Interviewer: What is the target?

Designer: A DUF4440 domain-containing protein from Cyclonatronum, or possibly one domain of it. The site spans strands bearing aromatic side chains, with neighbouring helices and loops.

Interviewer: The target sequence is: MRSLTAVLFPLALLLSLNKTDSIQAQPISDSDAASAEIASLLDQFLEGAARSDAEIHDRFWHESLIYTSSAGIRFGKADLMSGLNPLPSDTEPELFYHAEEVHIRFVENLAVLHFTLVATDGETESRFLNSGILMQEEGQWQVISWQATVKASEP

The starting design, an 86-residue minibinder, is: METFDDRVAEVFRSMDEEARERLIEILEAAAENGTFDIEALRASRPFTPEQVDALEQLFTEQLRKGILDAPDYLQLIARLRALQRE

Predicted structure:
Amino acid sequence: MRSLTAVLFPLALLLSLNKTDSIQAQPISDSDAASAEIASLLDQFLEGAARSDAEIHDRFWHESLIYTSSAGIRFGKADLMSGLNPLPSDTEPELFYHAEEVHIRFVENLAVLHFTLVATDGETESRFLNSGILMQEEGQWQVISWQATVKASEP
Amino acid sequence: METFDDRVAEVFRSMDEEARERLIEILEAAAENGTFDIEALRASRPFTPEQVDALEQLFTEQLRKGILDAPDYLQLIARLRALQRE
């Protein structure tokens, strides 16, 4: 039920809204849809990241990416892609990722993303505070700035 | 073509139990601190000189590229622990 209704109605509405939203009106429905799209993109990325999937990484990162690591080092997309450790297709991941506390805010064609990355092996969890900036180009969101920081220990 | 994790795993397979535990400790600290401590590797007694040389080269190359982040260390640790179960 959910998938069929969503496909038909948003397509027609998008064409109508584009003509009426040329003035700086409140595109609340557009903002909610963009937030859902980015949240879904993040979920897909984290699933692929558990396998170091090259296609998932290539889709997620913009060519202009600046990645700032927890080690205090910066690198771009080419260096990131060269360091991937893809799992063979018949191998199960030992570590999985998911996001908590996802916050998305929009500035023009940019989205500011904050979330807690949770890494788990089924027994223990590790948490990182991640932030990113995504840019929309030709209807596609990709990350242009990314930073991860180890979450501070509890008192 | 071997990945960085595959090359580290090969050195890990050559280690005795004490060396394996020590490498995992260094990697756990790297995941917690966000950096790999090459000096801790050089200072640790359970590694043979060949193991130190191999790991130092591997981590220096990866750190120079700047592509290891804290989740990458956790992924590596999980893989190495799986090897201990086999």

How should I take your answers?

Designer: The structures are models, and every effect on binding is predicted, not measured. Mutations are always in the binder, and each candidate is compared with the best design so far.

Interviewer: With p.Glu32Asp + p.Asp69Tyr + p.Ala70Glu, is binding tightened or loosened? Glu32 grazes target Val150, Asp69 hydrogen-bonds to target Tyr67 and Ser70, and Ala70 rests on target Phe128.

Designer: Greatly loosened, by the look of the model, with no reliable placement. A bulky ring replacing a small hydrogen-bond acceptor, or a charge beside an aromatic surface, could be responsible.

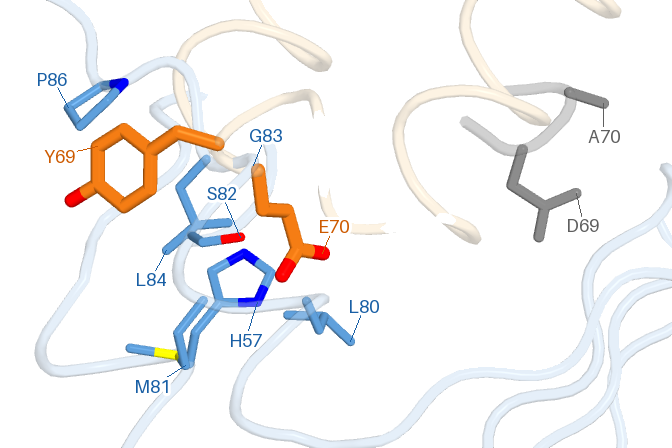
p.Asp69Tyr + p.Ala70Glu laid onto the earlier pose, with target Leu80, Leu84 and Pro86; old side chains are gray, new ones orange and target residues blue. The close-ups each come from a single predicted structure, whose polar contacts are dashed; the description keeps to bonds found in a majority of the models.

Interviewer: Does p.Phe4Leu + p.Lys65Arg + p.Leu74Phe hurt binding? Phe4's backbone hydrogen-bonds to target Asn85, Lys65 brushes target Asp79, and Leu74 lies against target Phe128.

Designer: Yes, predicted binding falls and the pose becomes uncertain. The ring at 74 may fit poorly, but this candidate cannot single it out.

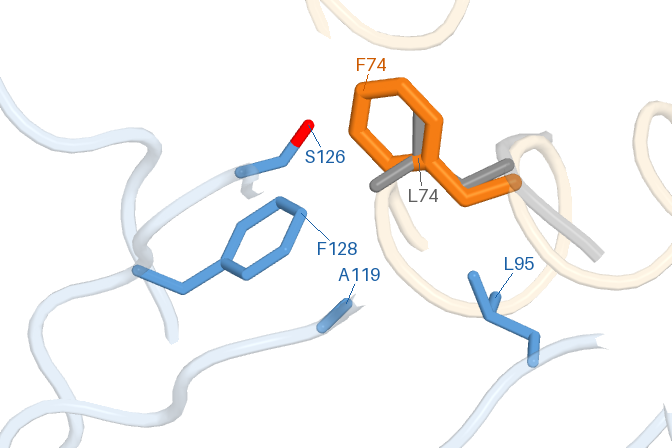
p.Leu74Phe with target Leu95, Ala119 and Phe128.

Interviewer: I'd welcome your opinion on whether p.Asn33Val + p.Gly34Trp + p.Arg79Asn pushes affinity up or down. Asn33 has no lasting contact, loop residue Gly34 skims target Ser70 and Ala71, and Arg79 skims target Glu94.

Designer: Far down, in the prediction, with no convincing complex. Tryptophan may be too large or restrictive for a glycine's place in the loop.

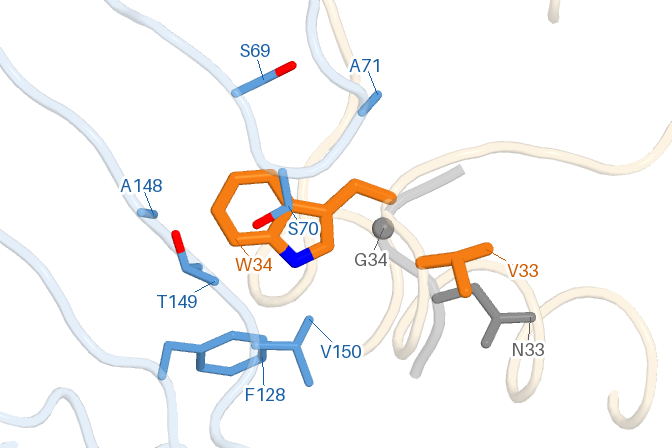
p.Gly34Trp + p.Asn33Val laid onto the earlier pose, with target Ser70, Ala71 and Val150.

Interviewer: Does p.Asp69Ile alone tighten or loosen binding? This loop aspartate sits against target Ser69 and hydrogen-bonds to target Tyr67 and Ser70, including the latter's backbone.

Designer: The model loosens it sharply and settles on no pose. Isoleucine's side chain cannot accept hydrogen bonds, so that polar network probably anchors the binder.

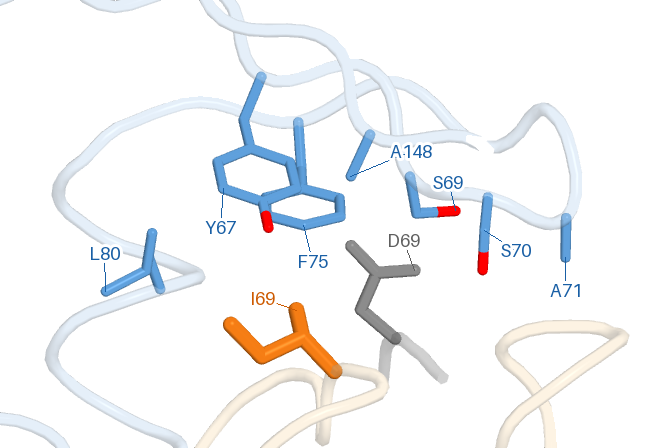
p.Asp69Ile with target Tyr67, Ser69 and Ser70.

Interviewer: Is p.Lys65Glu + p.Pro71Leu + p.Ala82Met harmful? Lys65 is near target Asp79, while in helix 5, Pro71 meets target Tyr97 and Phe128 and Ala82 meets target Glu94.

Designer: Yes, binding is predicted to weaken, and the placement is doubtful. Charge repulsion at 65 or losing proline's compact fit against the rings might explain it.

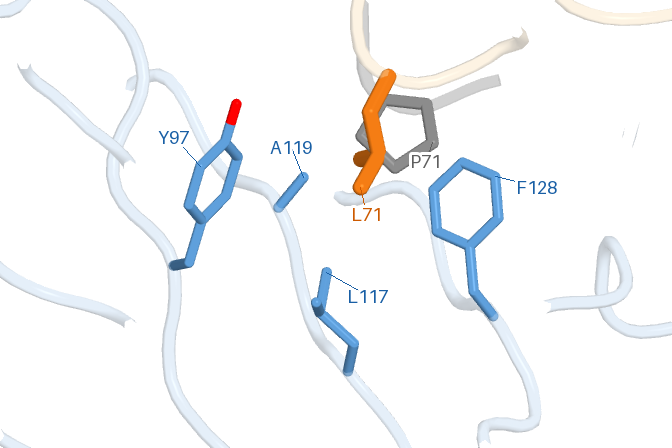
p.Pro71Leu with target Tyr97, Leu117 and Phe128.

Interviewer: Would p.Thr35Val move affinity up or down? Thr35, in a loop, just reaches target Ala71.

Designer: Neither direction, the prediction suggests. Valine is similar in size and makes the same faint contact, so the hydroxyl seems unimportant. The starting design stays.

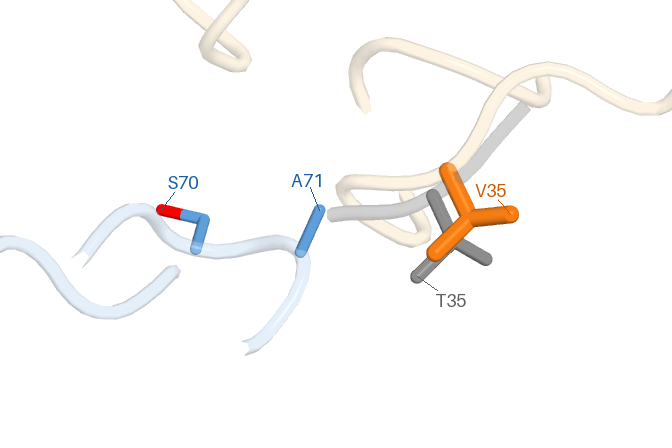
p.Thr35Val with target Ser70 and Ala71.

Interviewer: With p.Glu32Asp + p.Ala82Glu + p.Arg85Ile, is binding tighter or looser? Glu32 grazes target Val150; Ala82 touches target Glu94, and Arg85 forms a salt bridge with it.

Designer: Much looser, as modelled, without a dependable pose. Removing that glutamate's positive partner while adding a negative neighbour is a plausible cause.

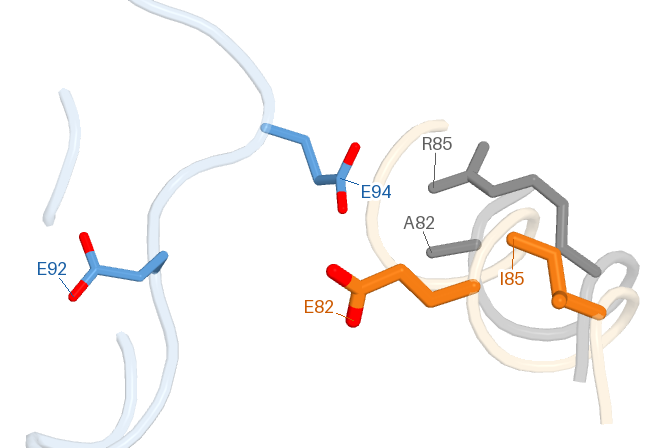
p.Ala82Glu + p.Arg85Ile with target Glu92 and Glu94.

Interviewer: Does p.Asp69His + p.Ala70Gly + p.Leu74Lys hurt? Asp69 bonds to target Tyr67 and Ser70, and the other two cover target Phe128.

Designer: Yes, badly, in the prediction, and no clear pose emerges. The polar anchor and the nonpolar cover change together, so either could matter.

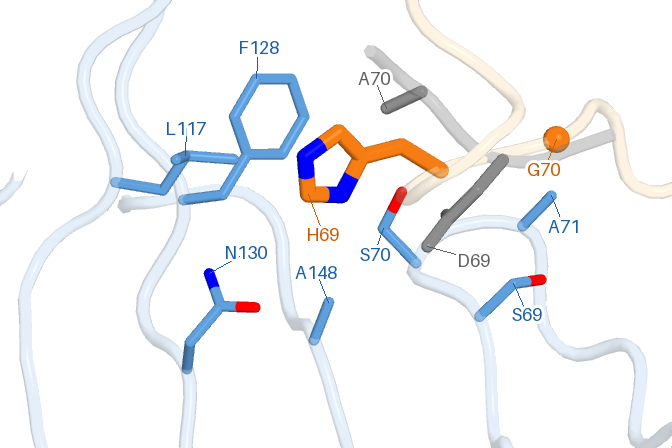
p.Asp69His + p.Ala70Gly with target Ser69, Ser70 and Phe128.

Interviewer: Which way does p.Ile67Val + p.Leu74Ile + p.Ala78Ile push affinity? Loop residue Ile67 leans on target Asp79 and Gly83, Leu74 on target Phe128, and Ala78 on target Glu94.

Designer: Steeply down, by prediction, with the placement unresolved. Isoleucine branches close to the backbone, and two more in helix 5 may distort its fit.

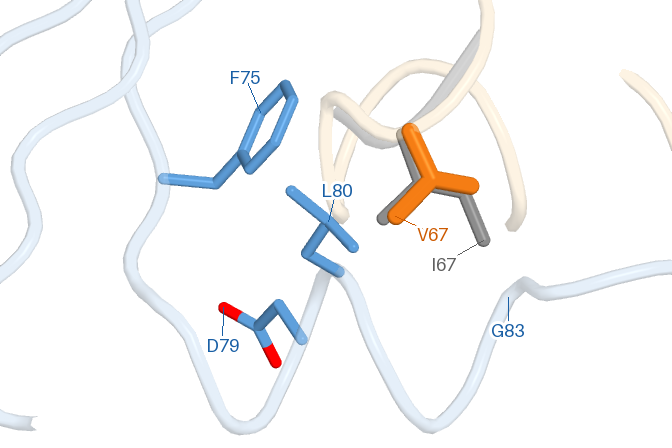
p.Ile67Val with target Phe75, Asp79 and Gly83.

Interviewer: Does p.Leu74Phe by itself, replacing that leucine against target Phe128, tighten or loosen binding?

Designer: It greatly loosens predicted binding and leaves no trustworthy pose. This mutation is therefore damaging alone. The spot seems to need leucine's shape as well as its nonpolar character.

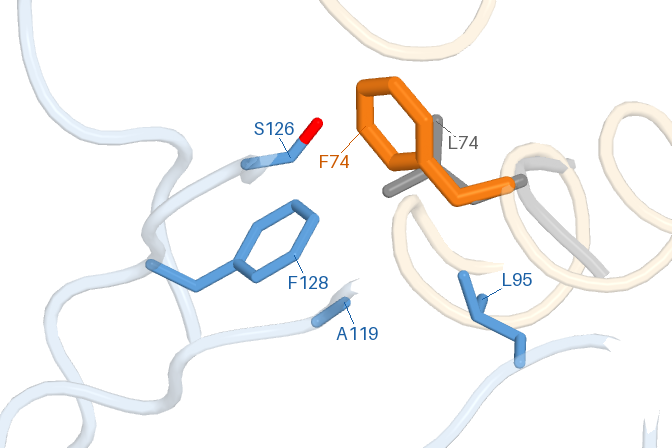
p.Leu74Phe with target Leu95, Ser126 and Phe128.

Interviewer: Does p.Thr35Ile + p.Val52Arg + p.Ile67Thr hurt binding? Thr35 brushes target Ala71, Val52 in helix 4 has no regular partner, and Ile67 contacts target Asp79 and Gly83.

Designer: No, it is predicted to help greatly, and becomes the best design so far. Ile35 now sits firmly against target Ala71, and Thr67 against target Phe75 and Asp79. Arg52 finds no partner, and binder Thr3 loses its hydrogen bond to target Asn85. Isoleucine may reach where valine falls short, and threonine may suit an acidic neighbour, but neither is tested alone.

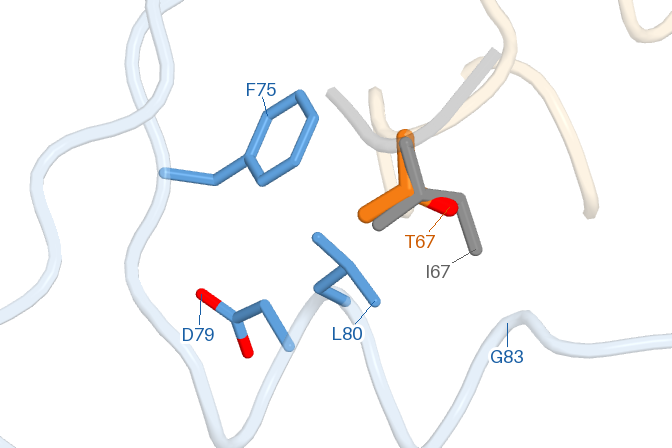
p.Ile67Thr with target Phe75, Asp79 and Gly83.

Interviewer: What is your view of p.Glu32Met + p.Arg79Lys + p.Arg85Asn, up or down? Glu32 now forms a salt bridge with target Lys151; Arg79 skims target Glu94, and Arg85 pairs with it.

Designer: Well down, the model suggests, with no credible pose. The new side chains at 32 and 85 are uncharged and cannot keep either salt bridge, which may contribute.

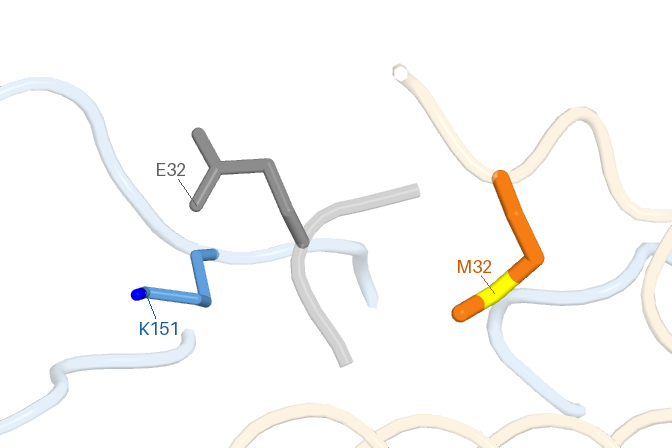
p.Glu32Met laid onto the earlier pose, with target Lys151.

Interviewer: With p.Asp5Phe + p.Phe12Tyr + p.Glu32Arg, is binding tightened or loosened? In helix 1, Asp5 touches target Asn85 and Phe12 has no steady contact; Glu32 pairs with target Lys151.

Designer: Tightened, by the look of the model, so all three carry forward. Phe5 lies against target Asn85 and adds a backbone hydrogen bond, Tyr12 has no partner, and Arg32 only grazes target Val150. Binder Gln75 swaps a hydrogen bond to target Ala50 for one to target Tyr97. The bridge to target Lys151 appears dispensable, though credit for the gain is unclear.

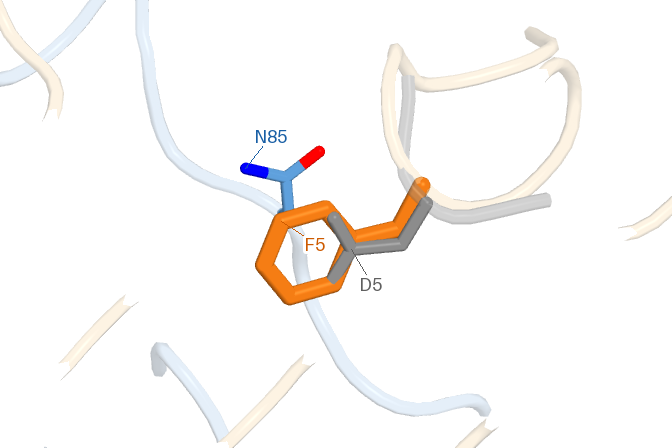
p.Asp5Phe with target Asn85.

Interviewer: Does p.Thr3Asn + p.Arg79Ser + p.Arg85Asn do harm? Thr3 rests on target Asn85, Arg79 now hydrogen-bonds to that residue's backbone, and Arg85 bridges to target Glu94.

Designer: Yes, the predicted loss is large. The binder shifts, Asn3 scarcely reaches target Asn85, and both shortened arginine positions lose contact. Binder Ile35 and Gln75 lose contacts too, suggesting that the arginines help hold the orientation.

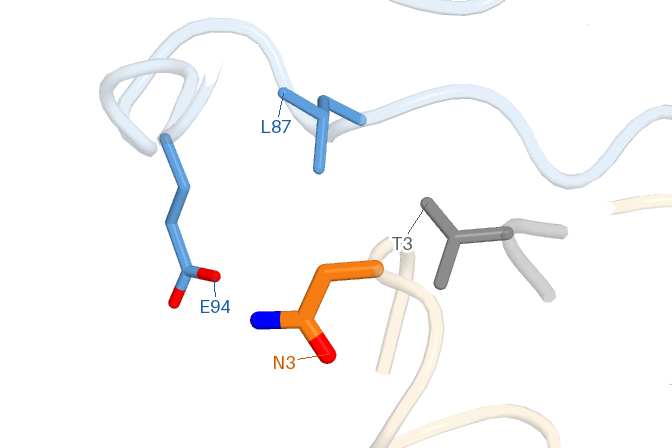
p.Thr3Asn, the old binder laid onto the new pose, with target Leu87 and Glu94.

Interviewer: Do you expect p.Ser14Thr to send affinity up or down? Ser14, in helix 1, makes no lasting target contact.

Designer: Up, in the prediction, making this the best design so far. Thr14 has no steady partner either, so the contacts don't explain the gain.

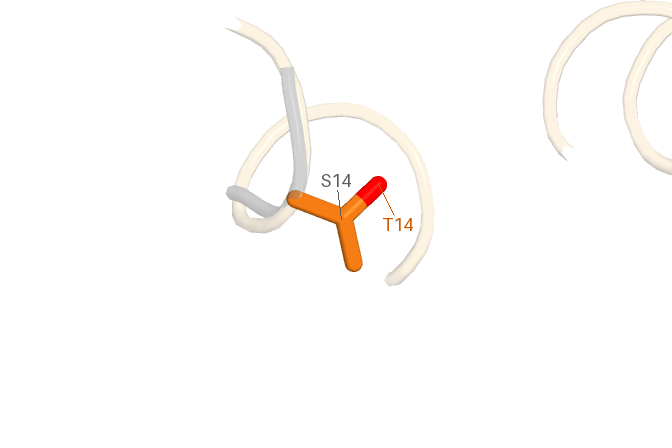
p.Ser14Thr, with no target residue close enough to draw.

Interviewer: Does p.Phe5Asp, restoring the original residue, tighten or loosen binding? Phe5 lies against target Asn85 and hydrogen-bonds to it through the backbone.

Designer: It loosens modelled binding considerably. Asp5 keeps both contacts, and binder Gly34 gains a backbone bond to target Ala71, but binder Arg79 lets go of target Asn85 and Leu87. Phenylalanine matters in this design, perhaps by indirectly positioning that arginine.

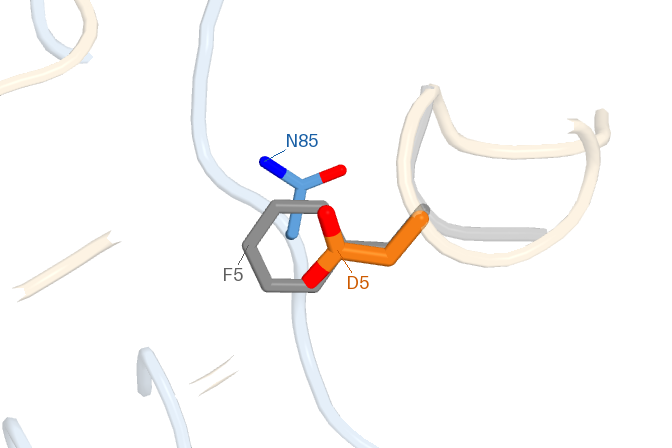
p.Phe5Asp with target Asn85.

Interviewer: Does p.Phe5Met + p.Ala31Lys + p.Gln75Met hurt? Phe5 contacts target Asn85, and Ala31 brushes target Phe128 and Val150. Gln75 touches target Leu95 and hydrogen-bonds to target Tyr97 and, once again, the target Ala50 backbone.

Designer: Yes, severely, the prediction says, leaving no reliable pose. Methionine cannot reproduce glutamine's hydrogen bonds, although losing the ring at 5 or adding lysine could also matter.

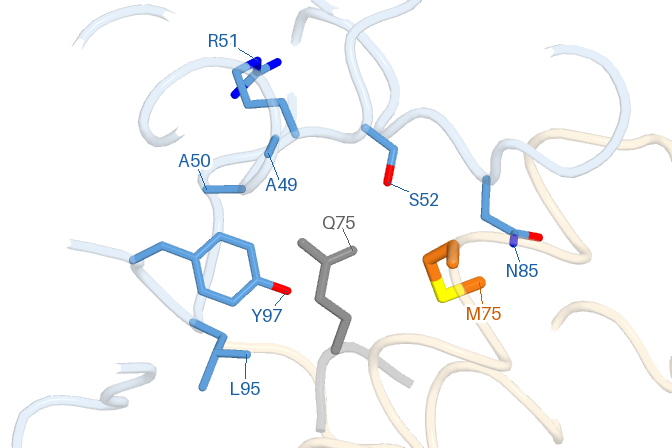
p.Gln75Met laid onto the earlier pose, with target Ala50, Leu95 and Tyr97.

Interviewer: I'd welcome your opinion on p.Phe4His + p.Asp69Glu + p.Gln75Leu: up or down? Phe4's backbone bonds to target Asn85, Asp69 to target Tyr67 and Ser70, and Gln75 to target Ala50 and Tyr97.

Designer: Far down, as computed. The binder moves, none of the new residues holds a contact, and binder Thr3, Pro71 and Ala78 each lose one. Keeping the charge at 69 is insufficient here; length may matter, but the other mutations cloud that inference.

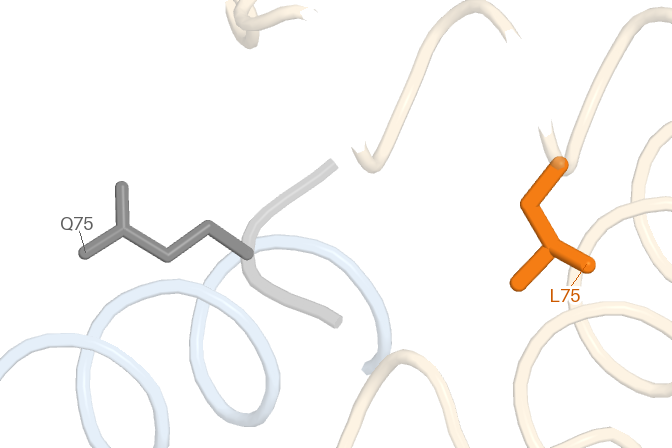
p.Gln75Leu, the old binder laid onto the new pose, with no target residue close enough to draw.

Interviewer: Which design is best overall?

Designer: The one carrying p.Asp5Phe + p.Phe12Tyr + p.Ser14Thr + p.Glu32Arg + p.Thr35Ile + p.Val52Arg + p.Ile67Thr. It is predicted to bind far better than the start, with a confidently modelled interface.

Its sequence is: METFFDRVAEVYRTMDEEARERLIEILEAAARNGIFDIEALRASRPFTPEQRDALEQLFTEQLRKGTLDAPDYLQLIARLRALQRE

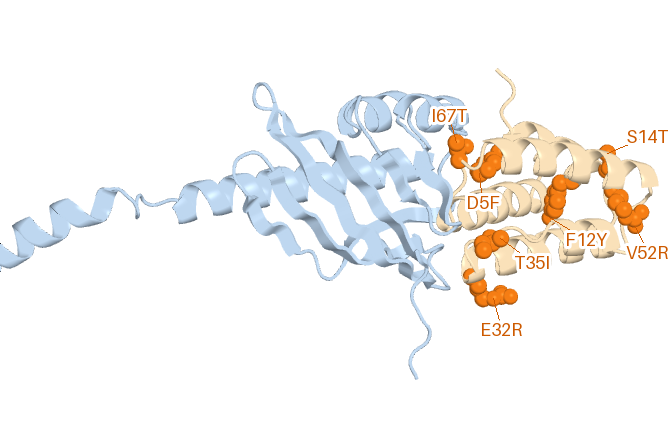
The final complex, target pale blue and binder pale orange, with side chains that differ from the start as orange spheres.

Interviewer: What does this target want from a binder?

Designer: The predictions favor a short hydrogen-bond acceptor, Asp69, against target Tyr67 and Ser70, followed by compact nonpolar Ala70, Pro71 and Leu74 over target Phe128. Further along helix 5, they favor Gln75's amide bonding to target Ala50 and Tyr97, long Arg79 reaching target Asn85 and Leu87, and positive Arg85 pairing with target Glu94, beside small Ala78 and Ala82.

At the edges, binder residues 3 to 5 hold target Asn85, preferably with phenylalanine at 5. Ile35 against target Ala71 and Thr67 against target Phe75 and Asp79 are favored as part of a group. Thr14 helps for reasons unknown.

The clearest things to avoid are isoleucine at 69, phenylalanine at 74 and aspartate at 5, each predicted to be costly alone. Nonpolar replacements for Gln75 and removal of the charge at 85 also look unfavorable, though that evidence comes only from combined mutations.